# Interface mutations in a minibinder against a Ferrovibrio STAS/SEC14 protein

The binder covered a surface of helices and adjoining loops on a STAS/SEC14 domain-containing protein from Ferrovibrio, where aromatic and aliphatic side chains lay among several lysines. The starting design was a helical minibinder of 91 residues.

Target sequence: MSDVVAETQRFRQGDRIDFVDIRVRDGLLIIEIAGAPDTAKVLDGMRAGYEAGWILTDMPTLVDVSGFQGKIDWAAIKRVSELAAWGGKAQPSRVAYISPDYFFSFVIKAVSILFPRALHRMFSDRRAALVWLQAPQPH

Starting binder sequence: SEKLSEEQEKEAKKDIIKLNIHQLAMKLKREAKSLYESGKYEKIEAALEELKSMMKEINIDVPFPKSARSEDIAEAIKELVPKILKAVLAN

Backbone model:
């Protein structure tokens, strides 16, 4: 893990209501999507963070979609999967999703196919997600 | 790996379409009454057509209201949404 992860870096686009926000805090990648933003901006933010070096391939990740009311752009999420993010070669990273309802389980099914080297789990409670993201990995 | 099979890609895309159907159906359920009362029938029509298109892509067919300009359109959508979601879950 790089010493760079101690530094907060951020990509944010949209407005107060409809936004994409991607940041790193204490080695944790945090992706927040709220309202109905252009979800292709997730690709822009991931690419920017990779190119600038503050997003790493094996980071534990929190994806907060609890306020998301829009649609997912298939082409964009597929291209994110092509960045070789999530799931380091040596060990799987954990990706926790804070979701508004059970129908987001279809996202879990899709991302399990697109990001097979990561462990994907849905939560309704942010605290439980953070505990799981920081737990030792038994494999 | 970085390469998906055509079958895996189709499966993952189908799952994304299922979520998007849910999201648009719930948005319509939430907003149809207000859109109708504001005279924004074109927005209701566009959303219904988009919903039909996504459903057709994954071979789901559920009867839709014939007109977005009906004064009972909000109730029709409230009855439609559960049928759509049940069909999505069964698919």
């Amino acid at each position: 893990m790089s010493d760079v992860v101690a530094e907060t870096q951020r990509f944010r686009q949209g407005d107060r209501i409809d936004f994409v926000d991607i940041r790193v805090r204490d080695g944790l990648l945090i992706i927040e999507i709220a309202g109905a933003p252009d979800t292709a901006k997730v690709l822009d933010g991931m690419r920017a963070g990779y190119e600038a070096g503050w997003i790493l391939t094996d980071m534990p990740t929190l994806v907060d979609v609890s306020g998301f009311q829009g649609k997912i752009d298939w082409a964009a999420i597929k291209r994110v999967s092509e960045l070789a993010a999530w799931g380091g070669k040596a060990q799987p990273s954990r990706v926790a999703y804070i979701s508004p309802d059970y129908f987001f389980s279809f996202v879990i099914k899709a991302v399990s196919i697109l990001f097979p080297r990561a462990l994907h789990r849905m939560f309704s409670d942010r605290r439980a997600a953070l505990v799981w993201l920081q737990a030792p990995q038994p494999h | 790996s970085e390469k998906l099979s055509e079958e895996q890609e189709k499966e993952a895309k189908k799952d994304i379409i299922k979520l998007n159907i849910h999201q648009l159906a719930m948005k319509l359920k939430r907003e149809a009454k207000s859109l109708y009362e504001s005279g924004k029938y074109e927005k209701i029509e566009a959303a219904l057509e988009e919903l039909k298109s996504m459903m057709k892509e994954i071979n789901i067919d559920v009867p839709f209201p014939k007109s977005a300009r009906s004064e009972d359109i909000a109730e029709a959508i409230k009855e439609l949404v559960p049928k759509i979601l049940k069909a999505v879950l069964a698919n």

All structures and binding outcomes described here were computed predictions, not measurements.

Binder helix 1 ran from target I113 and W74, past F106, to the loop spanning F68 to I72. Helix 2 supplied a salt bridge to target K71, and helix 3 rested against target F103 and F106. Each variant was made by mutating the working design, meaning the best binder up to that point.

## The N-terminus and the contacts with target W74 and F103

With E2W, predicted binding was essentially unaffected. The glutamate in the binder's N-terminal loop had no stable partner, whereas the tryptophan lay against target P116. Elsewhere, target K109 lost both its salt bridge with binder D15 and its proximity to the like-charged binder K18. These changes may have offset one another, and the mutation was not kept.

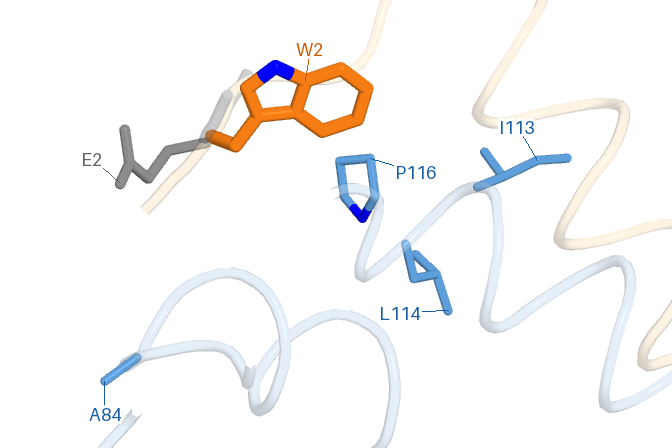
E2W is shown with target A84, I113, L114 and P116, with the old side chain in gray, the new one in orange and target residues in blue. Here and below, any dashes link polar atoms that lie close in one sampled model; some don't hold up in repeat predictions, and the text doesn't count them.

The computed effect of K13R+L85N on binding was favorable, and this variant became the working design. Arginine in helix 1 lay on target W74 as lysine had, asparagine in helix 3 retained the leucine's contact with target F103, and binder Q8 newly reached target I113. A flat guanidinium group can stack well on tryptophan, which may have helped, but neither mutation was tested alone.

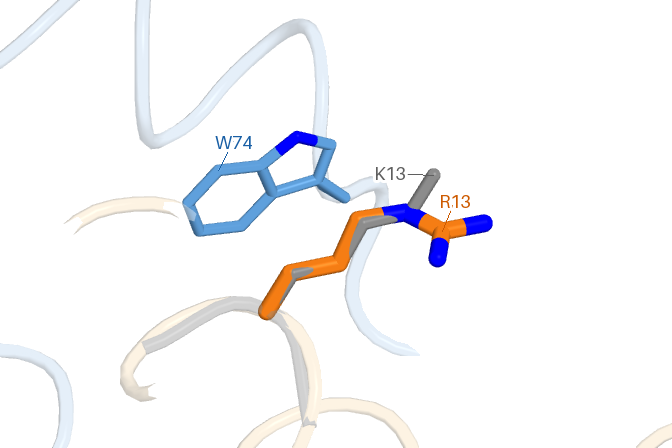
K13R is shown with target W74.

## The surface around target F106 and A110

When E11R+K18E was applied, binding was predicted to weaken, and the pair was dropped. Binder E11 had rested on target I113, which the arginine only grazed. Position 18 stayed on target F106 and no longer placed a positive charge beside target K109. Any relief of repulsion was apparently outweighed, although the cost could not be assigned to either mutation.

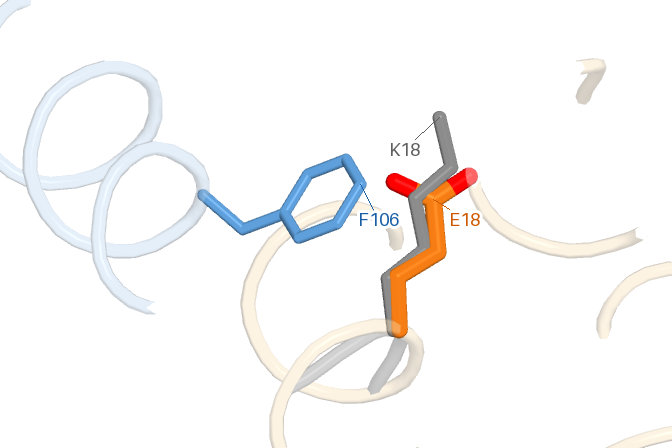
K18E is shown with target F106.

The K18P variant was predicted to bind far less avidly than the working design and was rejected. Proline still touched target F106, but contacts shifted along the binder: Q8 and E11 left target I113 and A12 left target A110, while L4 met target W74, E9 hydrogen-bonded to it, and I16 reached target V107. Proline lacks the amide hydrogen that a helix relies on, so it probably distorted helix 1.

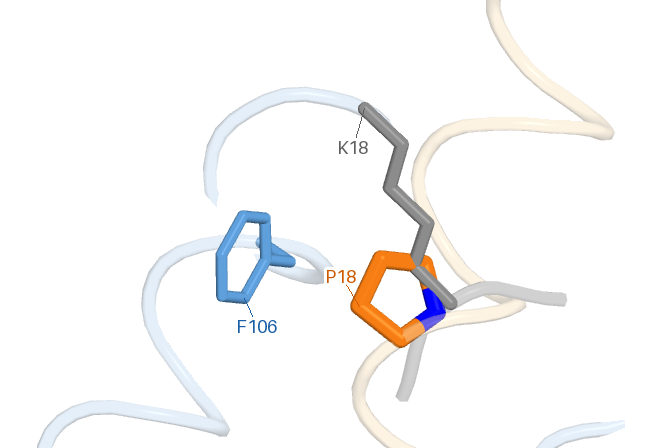
K18P is shown with target F106.

All told, the V88F variant bound more weakly in the prediction and was discarded. The valine in helix 3 had touched target F106, and phenylalanine reached F103 as well. However, binder L19 lost contact with target F103, and binder L89 with target Y102, suggesting that the larger ring displaced its neighbors.

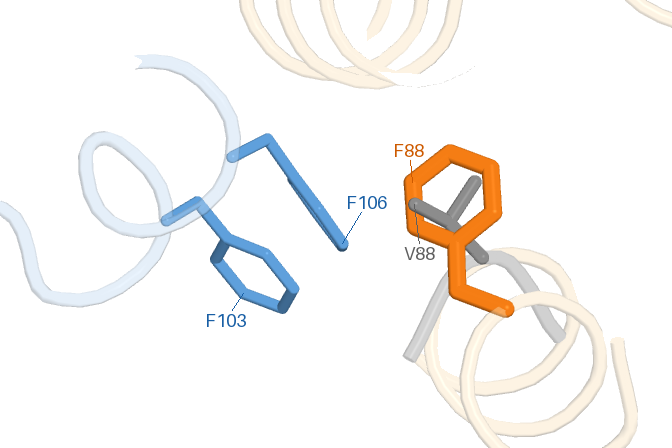
V88F is shown with target F103 and F106.

For I16L+N85V, expected binding was much weaker than that of the working design, and neither mutation was kept. Leucine retained the isoleucine's contacts with target I72, W74 and A110 and added V107, while position 85 stayed on target F103. Binder E9 lost target K78, and binder E11 and A12 lost target I113. Different branching at position 16 may have lifted the start of helix 1, though N85V could also have contributed.

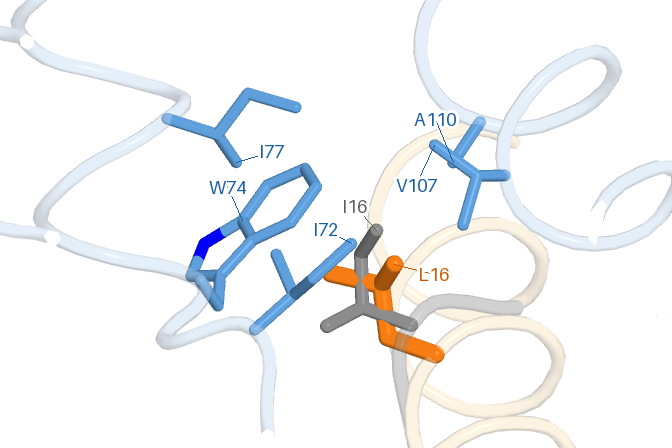
I16L is shown with target I72, W74, I77, V107 and A110.

In the case of D15N, predicted binding improved, and the mutation was carried forward. Aspartate had touched target F106, K109 and A110 and formed a salt bridge with K109. Asparagine kept only the packing against F106 and K109, and binder K18 no longer sat close to the positive charge of K109. A neutral amide is generally cheaper to bury beside an aromatic ring than a carboxylate, which, with the reduced repulsion, may have more than repaid the lost salt bridge.

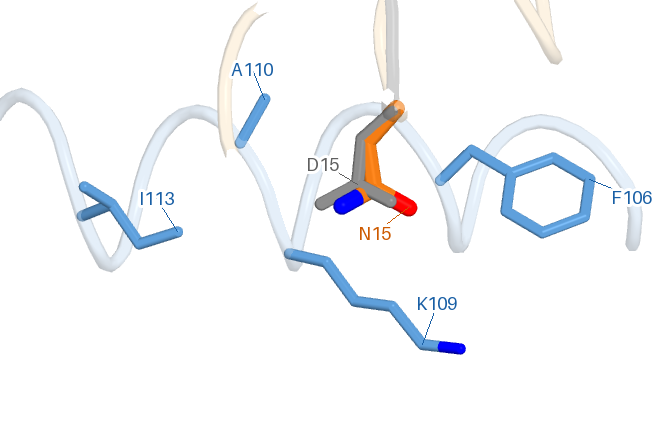
D15N is shown with target F106, K109, A110 and I113.

## The flanks of the interface

The modelled effect of E6K on binding was neutral, and the working design was unchanged. Neither glutamate nor lysine made lasting contact with the target from this early position in helix 1, which probably explained the tolerance of a charge reversal.

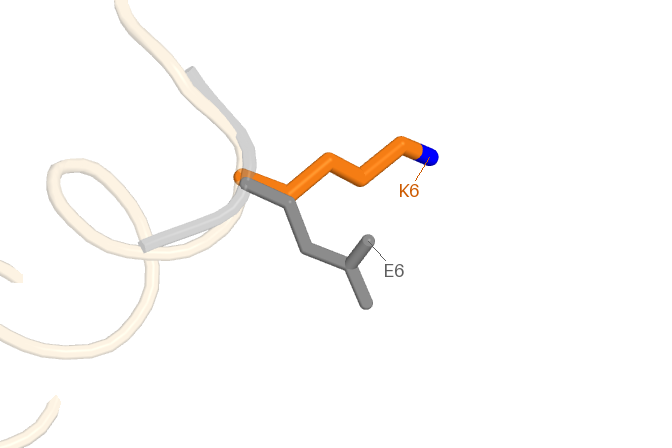
E6K is shown with no target residue near enough to draw.

When L89A was applied, binding was predicted to persist at about the same strength. Leucine in helix 3 had lain against target F103 and F106, whereas alanine only brushed them. That packing seemed to contribute little, but with no gain from the mutation, L89 stayed.

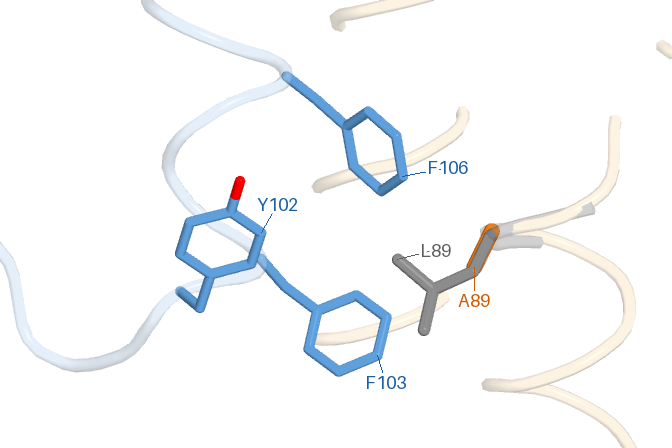
L89A is shown with target Y102, F103 and F106.

The E11I+N15S variant was expected to bind about as well as the working design and was not adopted. Isoleucine covered target I113 as glutamate had, and serine exchanged the asparagine's packing on target F106 and K109 for a hydrogen bond to the F106 backbone. Binder R30 gained target Q69, while binder A12 lost target L114. The result was consistent with position 15 accepting small, neutral polar residues.

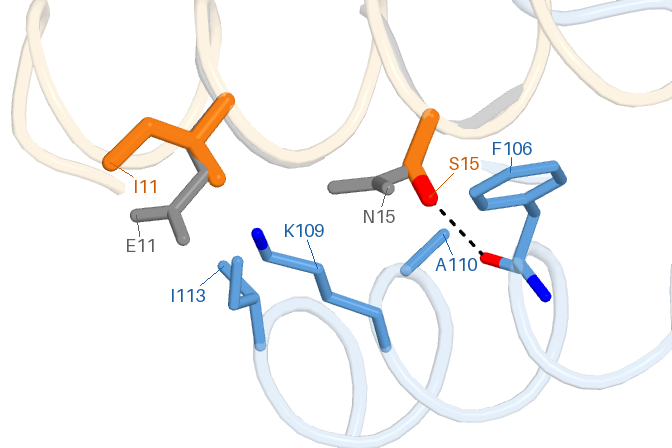
E11I+N15S is shown with target F106, K109, A110 and I113.

## The target loop from F68 to I72 and its neighbors

Taken together, E50R+V88F gave weaker computed binding and was set aside. Arginine in helix 2 turned the salt bridge with target K71 into a meeting of like charges. Position 88 remained on target F106, but binder L89 lost target F103 and F106, and binder H22 lost target D101. Because V88F had already been unfavorable alone, the share due to repulsion was uncertain.

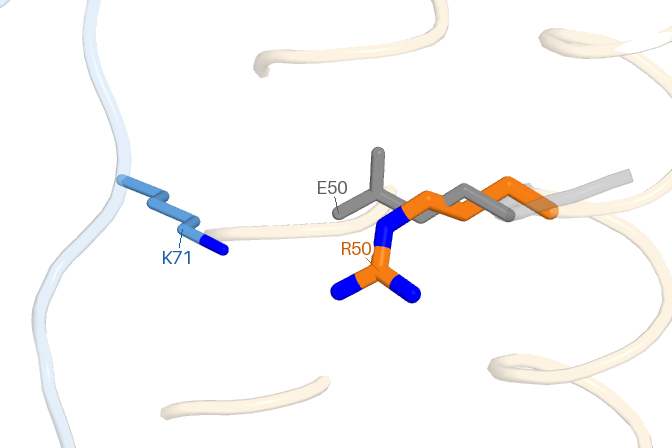
E50R is shown with target K71.

For R13Y+E50A, expected binding was on par with that of the working design, which was retained. Tyrosine took over the arginine's contact with target W74, and alanine gave up the salt bridge to target K71. That bridge therefore appeared dispensable, unless a gain from the tyrosine masked its loss.

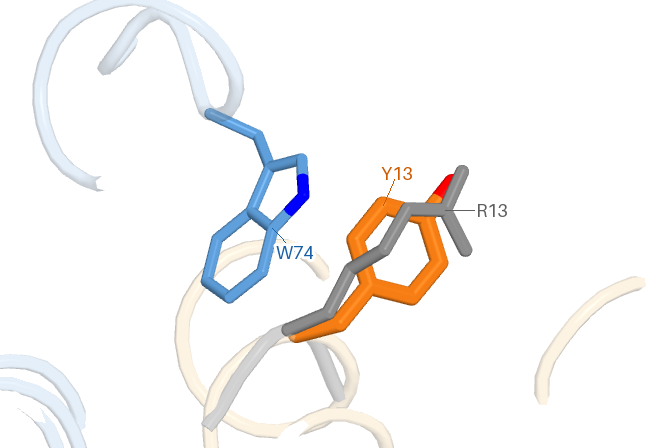
R13Y is shown with target W74.

With Q23G, predicted binding suffered, so the glutamine was kept. It had hydrogen-bonded to the backbone of target F68 and G70 and leaned on Q69. Glycine made no stable contact, and binder H22 also parted from target D101. The mutation probably removed an anchor on the loop, and glycine may have loosened the helix as well.

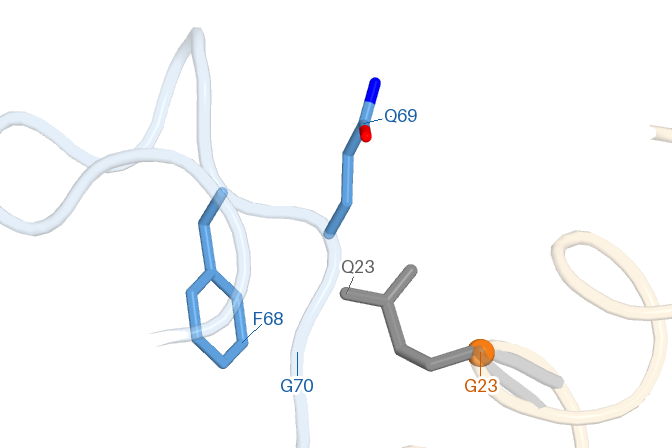
Q23G is shown with target F68, Q69 and G70.

The effect of L19F on modelled binding was favorable, and it entered the working design. Leucine had contacted target I72, F104 and V107. Phenylalanine kept these and extended to F68 and F103, while binder V88 also gained target F103. The ring appeared to fill an aromatic-lined pocket between the target's loop and helix more completely.

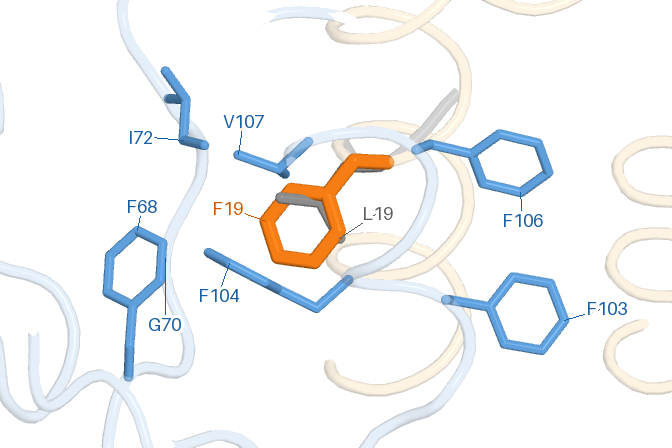
L19F is shown with target F68, G70, I72, F103, F104, F106 and V107.

## The binder's N-terminal loop and the target backbone at I72

When S1N+L4E was applied, predicted binding remained about the same, and the pair was not kept. Binder S1 had only skimmed target S81 and A84, and L4 had rested on target I113. Neither replacement held a contact, suggesting that this loop added little to the interface.

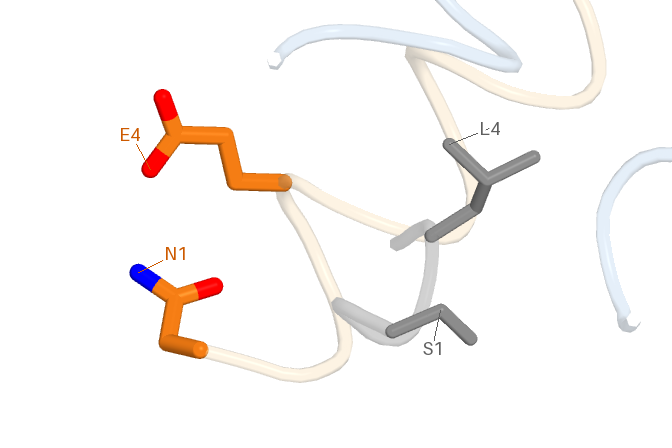
S1N+L4E is shown with the old binder laid onto the new pose and no target residue near enough to draw.

The N20F variant was predicted to bind less avidly than the working design and was rejected. Asparagine had touched target K71 and hydrogen-bonded to the backbone of I72, whereas phenylalanine lay against both without that bond. Binder F19 also lost target F68 and I72, and binder Q23 no longer packed against target G70. The bulky ring probably both removed a polar anchor and disturbed the adjacent pocket.

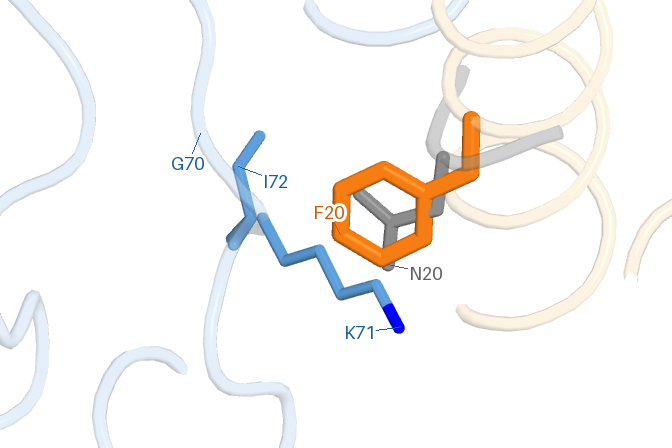
N20F is shown with target G70, K71 and I72.

## The interface as a whole

The best design carried K13R+D15N+L19F+L85N. Its predicted binding was far better than that of the starting design, and its interface was modelled with confidence.

Final binder sequence: SEKLSEEQEKEARKNIIKFNIHQLAMKLKREAKSLYESGKYEKIEAALEELKSMMKEINIDVPFPKSARSEDIAEAIKELVPKINKAVLAN

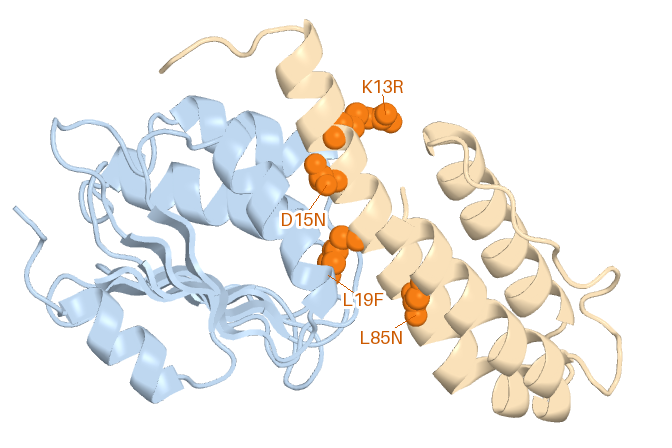
The final complex is shown with the target in pale blue, the binder in pale orange and the side chains that differ from the start as orange spheres.

The predictions favored an interface carried by the middle of binder helix 1. They preferred phenylalanine at position 19, in the pocket formed by target F68, I72, F103, F104 and V107, and a neutral polar residue at 15 beside target F106. They also favored keeping the amides of binder N20 and Q23, which hydrogen-bonded to the target's loop backbone. Evidence from paired mutations was less direct, but supported isoleucine at binder position 16, a flat group such as that of arginine or tyrosine at 13 over target W74, and asparagine at 85.

The binder's N-terminal loop and positions 6 and 89 tolerated the changes tried, as did position 50 when alanine accompanied R13Y. The predictions argued against proline within helix 1, glycine at 23, phenylalanine at 20 or 88, and the paired charge reversal at 11 and 18. Added bulk was favored where the target offered a pocket, and disfavored where it cost neighboring residues their contacts.